Engineering an antibody Fv against the tellurite resistance protein TerB

A glycine, flanked by an aspartate and an arginine, marks a short loop on TerB from Azohydromonas. This loop and the surrounding helices form the site for an antibody Fv. All structures and binding effects described here are computed, not measured.

Target: MSTDRDTDTPEAMARLIALLIVADTKLDPRELAMLDELDAFGRIGIERTEFMRVASELCEELGERLQQRPWLTLSERALIEAELQTVRDPARRRLVARLGAAVITADGRVQDSERVLFDHLLLRWGLTRADVSQAVREDGAGRAS

Starting design: VH: QVQLLESGAVLARPGTSVKISCKASGFTLENYWMHWVKQRPGQGLEWIGGNFVYLELAMYDPKFQGRVTITADTSTSTVFMELSSLRSEDTAVYYCARQRHFSFDYWGQGTLVTVSS VL: DIQMTQSPSSLSASVGDRVTITCKASQDISGRLSWYQQKPEKAPKSLIYYADNLADGVPSRFSGSGSGTDYTLTISSLQPEDFATYYCLQIYSLLATFGGGTKVEIK

Predicted structure:
């Protein structure tokens, strides 16, 4: 679990995005491909290999928590709340929300577990679905030019 | 079982607007991209636009931008397409479709819109 | 916009023939291409998704292949019920595009 001293780092952003990838307990290569297409690793300032290491560490941490509380789920809001406090900069929050949207919609739909987690993120950060939609359009317009 | 049921055929005059509907059953509409596709008599398929209902993110082909609006009502599980400033070339069958795996896996039966003076 | 060039626009073939239809995208679409069959006065039917995955209930004589910009639908042994028009669709970006269609007529 991150502390206040580790806020607004590339690792903090990577951990939040990784939580959305592993929310349904399956790593989907299409989610990673979406991140590559958006230059996600360059935008958050982390190498792809370091992102994978951060995601692997997160999976191990969640496994340890499940051993201590085997009824605990990845979508539990208390678990994500500590991680949400590690990214506080408004611009970084919008970037994480934008990249999170790419992850949860990689298949052309959103799963219920991903939606619950993402809704909680938006609520806690004071972001709206309209903010995310605007960011998606801005990425599309930039890539078209 | 997944089903998309479109509204009935429409006869409209040039310069007016039409709003047609697509009622979804068998899935949670909010979780999907929903699309509209145009087909003129004897012609190919033409994508009009889509709406990712959860994010209220609507995207349109530039040929329709400014004349088309795609919305959804999750309480009735219905997607709508409104097309304004109708022209004779808007005479076509309009299909709604659900997106899955970067493809349209379920389609409505089609709604014929006829624009005539 | 991503343009899709589908060829041929029409073809005639005999039952049992191998039929090949191609779609070329104006840029790399990373396999986000699907194929549809449409019979007269019917809604289109999904055949292939994500370039090479057979949709449920589609006969194994249908297959998809390709990557990058070039994609192919193959019918290994044409049957009488395969008379139809075939379309490709890309959904790589937020804007989707159909190919122009290929009408398959049985000789």
């Amino acid at each position: 679990m991150s502390t206040d001293r580790d806020t607004d780092t590339p690792e903090a952003m990577a951990r939040l995005i990784a939580l959305l990838i592993v929310a349904d307990t399956k790593l989907d290569p299409r989610e990673l491909a979406m991140l590559d297409e958006l230059d996600a690793f360059g935008r958050i300032g982390i190498e792809r290999t370091e992102f994978m290491r951060v995601a692997s560490e997160l999976c191990e941490e969640l496994g340890e928590r499940l051993q201590q509380r085997p009824w605990l789920t990845l979508s539990e809001r208390a678990l994500i709340e500590a991680e949400l406090q590690t990214v506080r900069d408004p611009a970084r929050r919008r970037l994480v929300a934008r990249l999170g949207a790419a992850v949860i919609t990689a298949d052309g739909r959103v799963q219920d577990s991903e939606r619950v987690l993402f809704d909680h993120l938006l609520l806690r950060w004071g972001l709206t679905r309209a903010d995310v939609s605007q960011a998606v359009r801005e990425d599309g317009a930039g890539r078209a030019s | 079982q997944v089903q998309l049921l479109e509204s009935g055929a429409v006869l409209a005059r040039p310069g007016t607007s039409v709003k047609i509907s697509c009622k979804a059953s068998g899935f949670t509409l909010e979780n999907y991209w929903m699309h509209w596709v145009k087909q003129r008599p004897g012609q190919g398929l033409e994508w009009i636009g889509g709406n990712f209902v959860y994010l209220e993110l609507a995207m349109y082909d530039p040929k329709f931008q400014g004349r088309v609006t795609i919305t959804a009502d999750t309480s009735t599980s219905t997607v709508f397409m409104e097309l304004s400033s109708l022209r004779s070339e808007d005479t076509a069958v309009y299909y709604c479709a659900r997106q899955r795996h970067f493809s349209f896996d379920y389609w409505g039966q089609g709604t014929l819109v006829t624009v005539s003076s | 916009d991503i343009q899709m060039t589908q060829s041929p626009s029409s073809l005639s073939a005999s039952v049992g023939d191998r039929v090949t239809i191609t779609c070329k995208a104006s840029q790399d679409i990373s396999g986000r291409l699907s194929w549809y069959q449409q019979k007269p006065e019917k809604a289109p039917k999904s055949l292939i998704y994500y370039a090479d995955n057979l949709a449920d209930g589609v006969p194994s004589r249908f297959s998809g292949s390709g990557s990058g910009t070039d994609y192919t639908l193959t019918i290994s042994s044409l049957q009488p019920e395969d008379f139809a028009t075939y379309y490709c669709l890309q959904i790589y970006s937020l804007l989707a595009t159909f190919g122009g269609g290929t009408k398959v007529e049985i000789k």

Numbering is sequential along each chain. Antibody residues are labelled heavy-chain or light-chain, and all others belong to the target. Each design is built from, and compared with, the best so far, called the baseline.

1. Heavy-chain p.Tyr54Met/light-chain p.Arg32Tyr replaces a ring that lies against Val110, Arg115, Phe118, Asp119 and Arg129 and hydrogen-bonds to Asp119, along with an arginine paired with Glu37. Predicted binding strength shrinks sharply. No reliable complex emerges. Methionine lacks the hydroxyl and tyrosine lacks the charge, so either loss could be responsible.

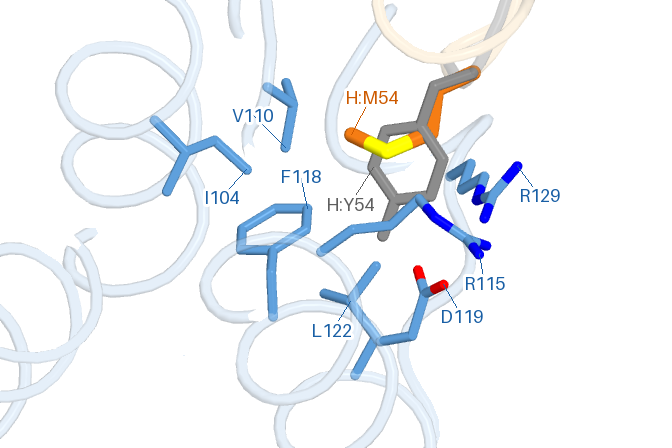
Heavy-chain p.Tyr54Met (old side chain gray, new orange) is shown among target residues in blue, including Val110, Arg115, Asp119 and Arg129. Throughout, dashed lines are the polar contacts of just the one model drawn; the description keeps to bonds found in a majority of the models.

2. Heavy-chain p.Asn31Ser/light-chain p.Tyr50Arg changes an asparagine that hydrogen-bonds to Asp112, Arg115 and the Val110 backbone, and a tyrosine resting on Arg30. This sequence is predicted to bind far more loosely. Its placement is uncertain, but serine may be too short to bridge those partners, and the new arginine may repel Arg30.

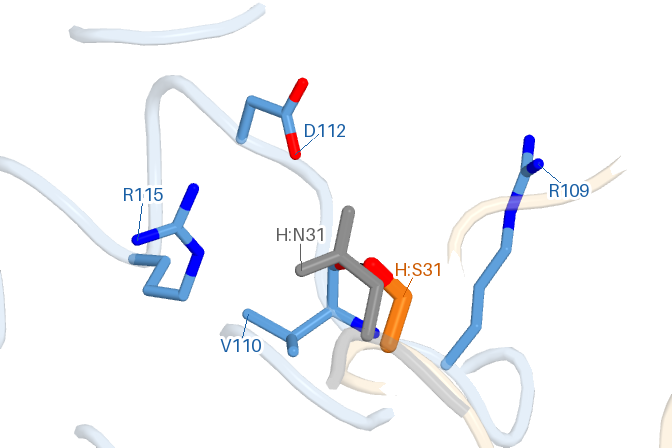
Heavy-chain p.Asn31Ser is shown with Val110, Asp112 and Arg115.

3. Heavy-chain p.Tyr32Glu/p.Leu57Gln alters residues lying against Arg109 and against Val136 and Arg137, respectively. When it is modelled, the complex is essentially unaffected. The glutamate forms a salt bridge with Arg109, and the glutamine hydrogen-bonds to Ser133 while still touching Val136. Losses elsewhere, including two bonds to Asp107, may cancel these gains.

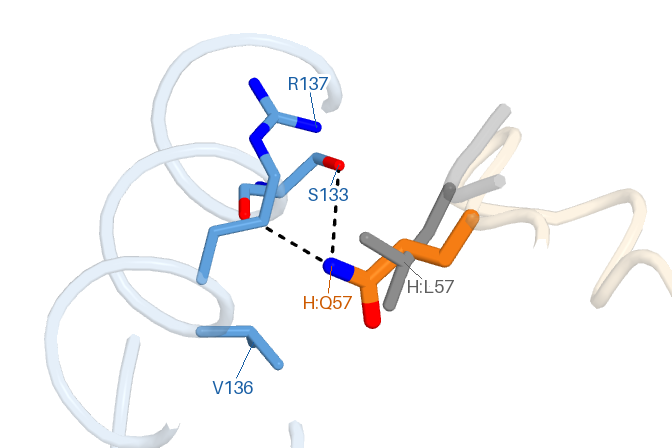
Heavy-chain p.Leu57Gln is shown with Ser133, Val136 and Arg137.

4. Heavy-chain p.Tyr32Ala/p.Leu57Tyr revisits those neighbours of Arg109, Val136 and Arg137. The design is predicted to be much the weaker binder and has no dependable pose. Alanine probably leaves Arg109 uncovered, while a rigid ring may crowd the helix where leucine and glutamine fit.

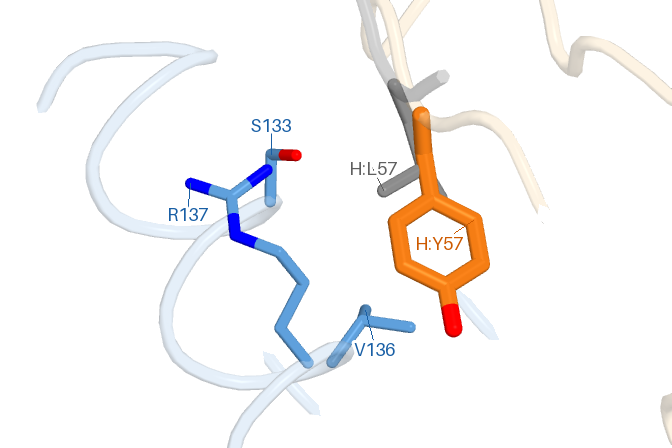
Heavy-chain p.Leu57Tyr is shown with Ser133, Val136 and Arg137.

5. Heavy-chain p.Tyr54Ser/p.Phe102Trp changes the tyrosine bonded to Asp119 and a phenylalanine touching Ala106. The computed association is far weaker than in the baseline, and the Fv finds no convincing position. Serine keeps a hydroxyl but probably cannot reach Asp119 or fill the ring's space. Tryptophan's bulk may also contribute.

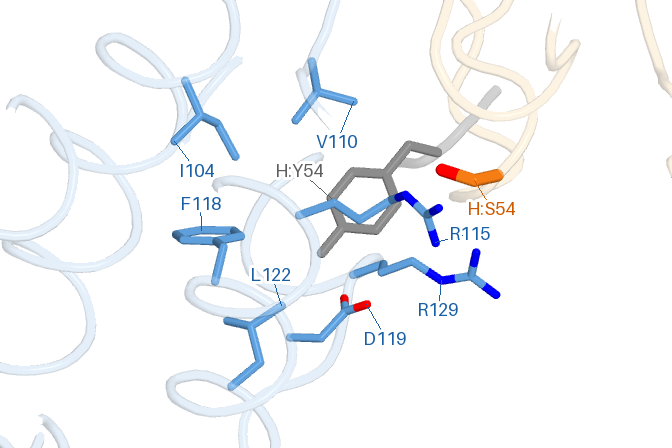
Heavy-chain p.Tyr54Ser, laid onto the baseline pose, is shown with Val110, Arg115, Asp119 and Arg129.

6. Heavy-chain p.Tyr54Glu/p.Met59Tyr replaces the same tyrosine and a methionine that grazes Arg137. Predicted binding strength falls steeply, leaving the geometry unresolved. Glutamate might seem suited to Arg115 and Arg129, but it would also bring negative charge toward Asp119 and give up aromatic packing.

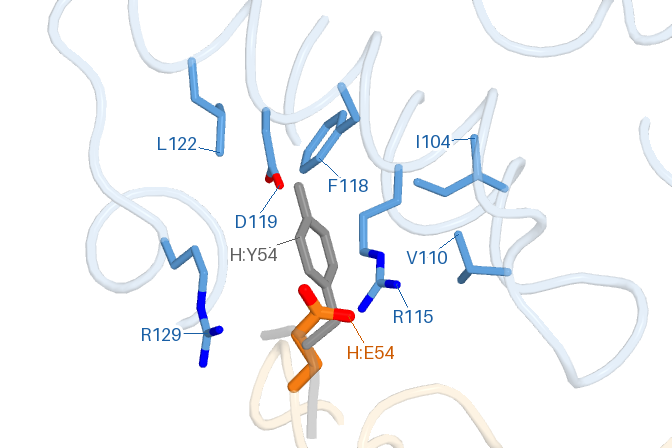
Heavy-chain p.Tyr54Glu is shown with Arg115, Phe118, Asp119 and Arg129.

7. Heavy-chain p.Phe52Leu/p.Arg100Trp changes a ring touching Thr105 and Val110, and an arginine that pairs with Asp107 but lies against the like-charged Arg109. This sequence is expected to bind about as tightly as the baseline. Leucine retains only Thr105, and tryptophan rests on Arg109. Relief of repulsion may offset the lost salt bridge and packing.

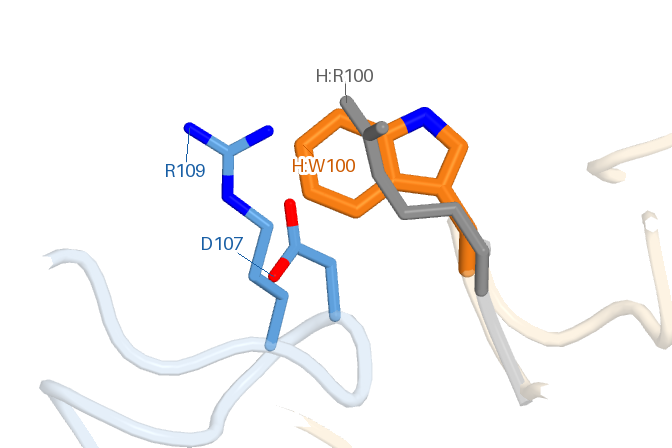
Heavy-chain p.Arg100Trp is shown with Asp107 and Arg109.

8. Heavy-chain p.Phe52Thr/light-chain p.Tyr92Arg replaces the ring on Thr105 and Val110 and a tyrosine against Glu37. In the model, the complex is destabilized. No trustworthy pose shows whether arginine reaches Glu37. Threonine may be too small and polar for a place where leucine is tolerated.

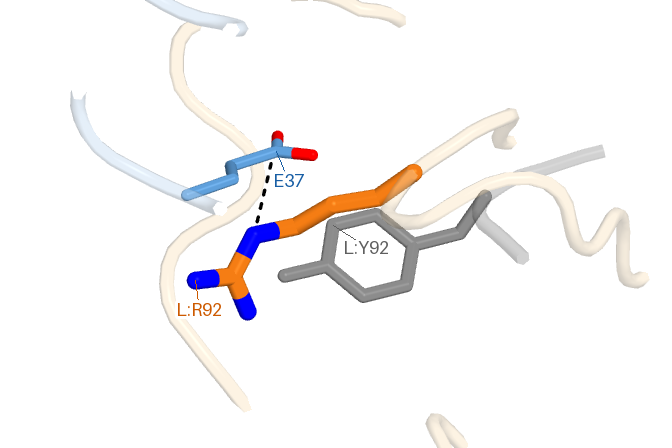
Light-chain p.Tyr92Arg is shown with Glu37.

9. Heavy-chain p.Phe52Leu/p.Leu57Arg alters the contact with Thr105 and Val110 and the one with Val136 and Arg137. The design is a far weaker predicted binder, with no settled placement. Because heavy-chain p.Phe52Leu is tolerated in design 7, suspicion falls on the arginine, which would bring positive charge beside Arg137.

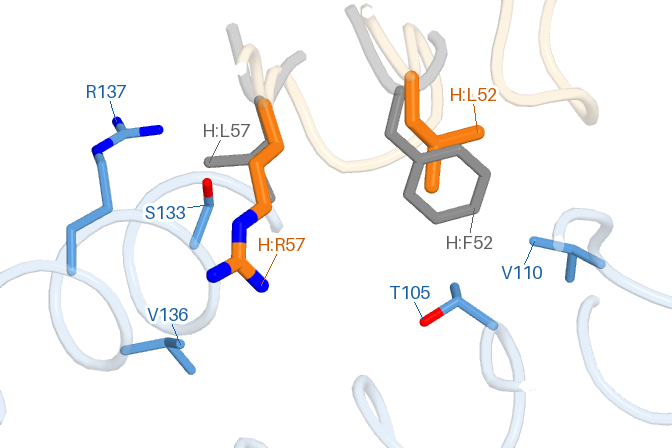
Heavy-chain p.Phe52Leu/p.Leu57Arg is shown with Thr105, Val110, Val136 and Arg137.

10. Heavy-chain p.Asn31Arg/p.Glu56Asp changes the asparagine bonded to Val110, Asp112 and Arg115, and a glutamate that only brushes Arg129, Ser133 and Arg137. The modelled association is much weaker than the baseline's, and its pose is unreliable. Arginine could crowd the asparagine's niche and repel Arg115. Together with design 2, this suggests that a compact amide fits there.

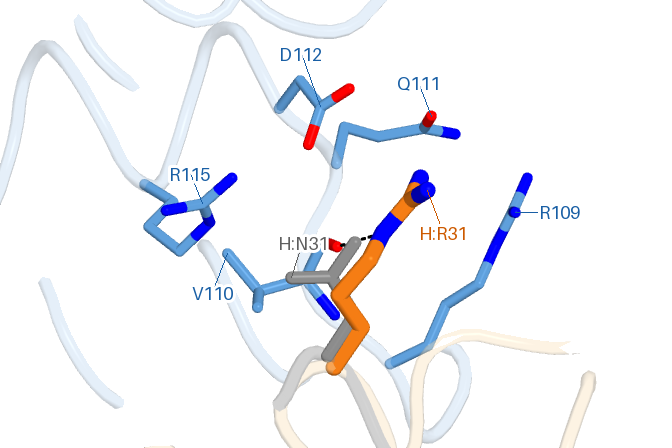
Heavy-chain p.Asn31Arg is shown with Arg109, Val110, Asp112 and Arg115.

11. Heavy-chain p.Tyr54Glu/p.Leu57Asp puts acids in place of the ring beside Asp119 and the leucine on Val136 and Arg137. Computed binding strength drops greatly, and no credible complex forms. Nearby target arginines apparently cannot compensate for the lost packing and the cost of burying charges.

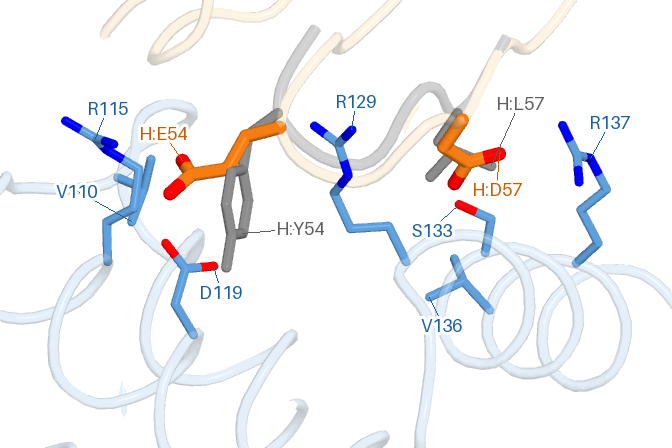
Heavy-chain p.Tyr54Glu/p.Leu57Asp, laid onto the baseline pose, is shown with Arg115, Asp119, Arg129, Val136 and Arg137.

12. Heavy-chain p.Gln99Met/p.His101Ser changes a glutamine against Gly108 and a histidine whose backbone bonds to that of Asp107. This sequence is predicted to bind more tightly and becomes the baseline. Both contacts persist. Heavy-chain Leu55 now touches Thr105 and heavy-chain Glu56 touches Arg129, while light-chain Leu94 leaves Val136. Nonpolar methionine may suit the bare glycine surface, and a backbone bond needs no large side chain, but neither mutation can be credited alone.

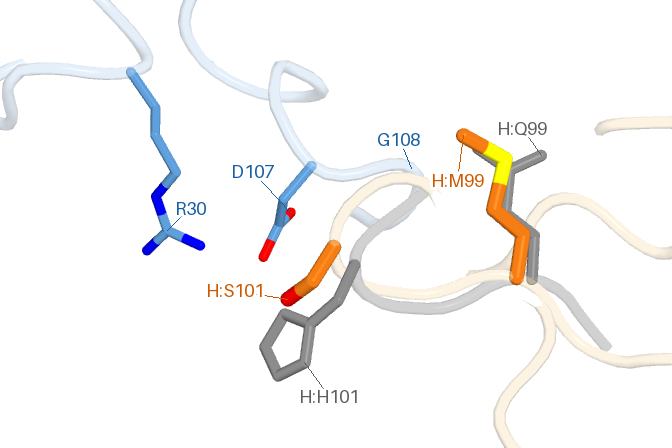
Heavy-chain p.Gln99Met/p.His101Ser is shown with Arg30, Asp107 and Gly108.

13. Heavy-chain p.Arg100Ser/p.Phe102Tyr replaces the arginine against Arg109 and the phenylalanine, which now touches Met34 and Ala106. The modelled complex is about as stable as before, so the baseline stands. Serine makes only slight contact, while tyrosine hydrogen-bonds to the Ala106 backbone and touches Asp107. Heavy-chain Glu56 loses its contacts with Arg129 and Ser133, which may help cancel the gain.

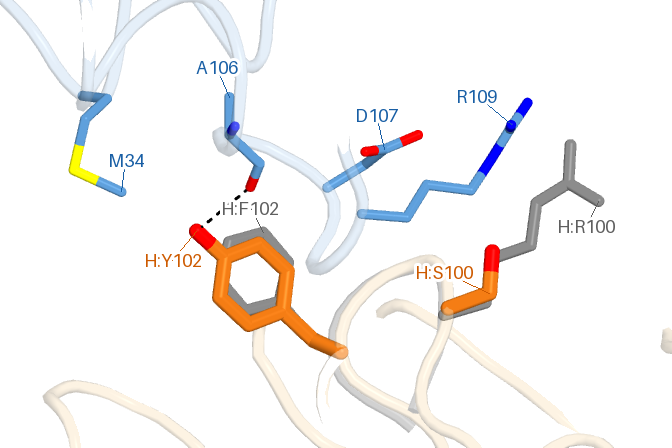
Heavy-chain p.Arg100Ser/p.Phe102Tyr is shown with Met34, Ala106, Asp107 and Arg109.

14. Heavy-chain p.Glu30Trp/p.Tyr54Glu removes a glutamate paired with Arg115 and Arg129, plus the tyrosine bonded to Asp119. The design is predicted to be by far the weaker binder and lacks a reliable pose. Tryptophan cannot make those salt bridges, although the other designs carrying heavy-chain p.Tyr54Glu fare similarly without it.

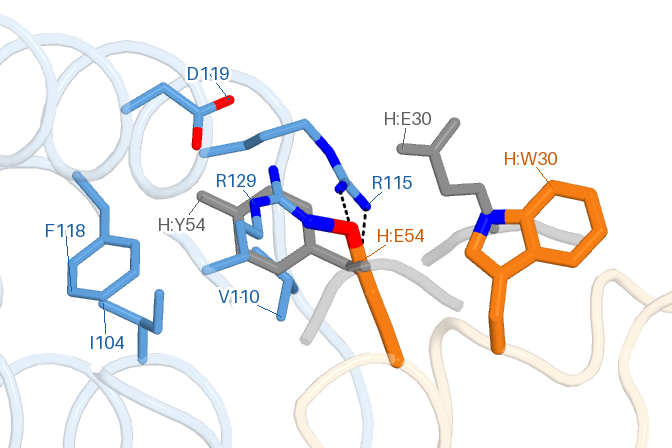
Heavy-chain p.Glu30Trp/p.Tyr54Glu is shown with Val110, Arg115, Asp119 and Arg129.

15. Heavy-chain p.Ala58Val/p.Phe102Tyr changes an alanine with no steady target contact and the ring on Met34 and Ala106. The predicted association is stronger than in the baseline, and both mutations are carried forward. Tyrosine again hydrogen-bonds to the Ala106 backbone, valine makes no steady contact, and heavy-chain Glu30 loses its salt bridge to Arg129. The hydroxyl plausibly helps, but design 13 makes that bond without a net gain, so the accompanying mutation seems to matter.

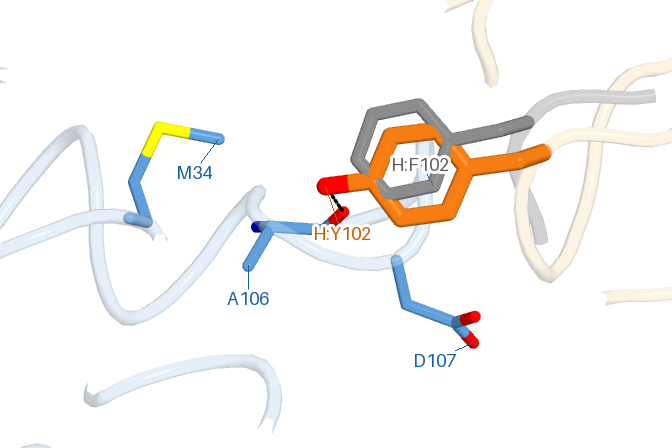
Heavy-chain p.Phe102Tyr is shown with Met34, Ala106 and Asp107.

16. Heavy-chain p.Arg100Ser/light-chain p.Tyr92Lys replaces the arginine, here paired with Asp107 and close to Arg109, and the tyrosine on Glu37. Predicted binding strength grows, and both mutations are kept. Serine only skims the loop, and lysine lies against Glu37 without a defined salt bridge. Heavy-chain Leu57, Val58 and Met59 gain contacts with Arg137, while heavy-chain Tyr54 leaves Phe118 and heavy-chain Tyr102 loses its bond to Ala106. Better charge matching may explain the gain, though serine brings no net benefit in design 13 and arginine in the lysine's place accompanies a loss in design 8.

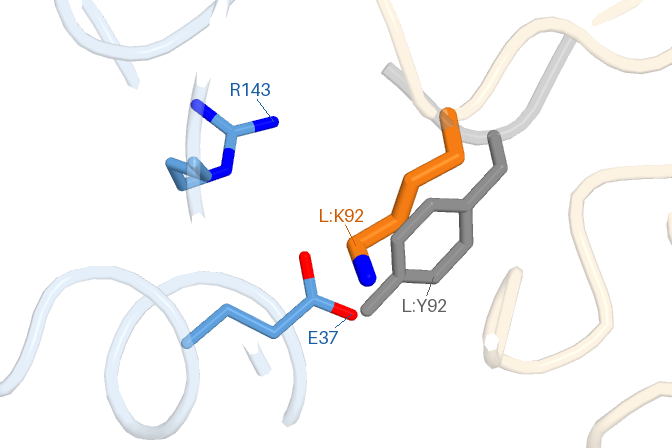
Light-chain p.Tyr92Lys is shown with Glu37 and Arg143.

Design 16 is the best overall, with a confidently modelled interface and far stronger predicted binding than the start. It carries heavy-chain p.Ala58Val/p.Gln99Met/p.Arg100Ser/p.His101Ser/p.Phe102Tyr and light-chain p.Tyr92Lys.

Final design: VH: QVQLLESGAVLARPGTSVKISCKASGFTLENYWMHWVKQRPGQGLEWIGGNFVYLELVMYDPKFQGRVTITADTSTSTVFMELSSLRSEDTAVYYCARMSSYSFDYWGQGTLVTVSS VL: DIQMTQSPSSLSASVGDRVTITCKASQDISGRLSWYQQKPEKAPKSLIYYADNLADGVPSRFSGSGSGTDYTLTISSLQPEDFATYYCLQIKSLLATFGGGTKVEIK

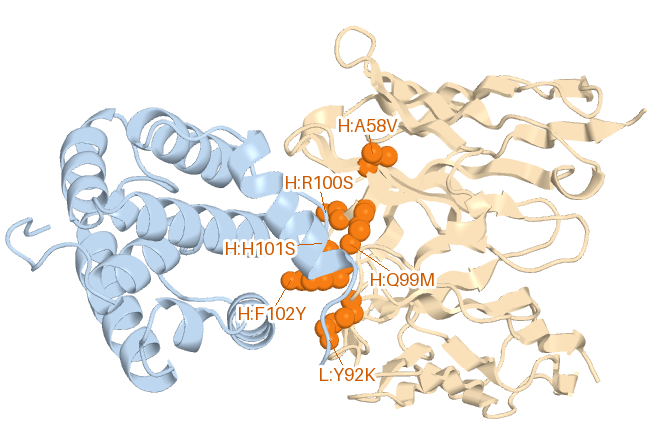
The final complex is shown with the target pale blue, the Fv pale orange and the mutated side chains as orange spheres.

Because the mutations come in pairs, individual preferences remain inferences. The predictions most consistently favor keeping heavy-chain Tyr54, whose ring lies among Val110, Arg115 and Arg129 and whose hydroxyl suits Asp119, and heavy-chain Asn31, whose amide links Asp112 and Arg115. Every design replacing either fares far worse. The best design also retains salt bridges from heavy-chain Glu30 to Arg115 and from light-chain Arg32 to Glu37.

Along the Asp107–Arg109 loop, the models favor backbone hydrogen bonds, with heavy-chain methionine at 99, serine at 101 and tyrosine at 102. Heavy-chain position 100 does not need a positive charge. Heavy-chain position 52 suits a sizeable hydrophobic residue, and heavy-chain position 57 an uncharged, medium-sized one. Near Glu37, they accept lysine at light-chain position 92. They discourage placing arginines beside the target's own, and trading well-packed side chains for acids merely because a target arginine is near.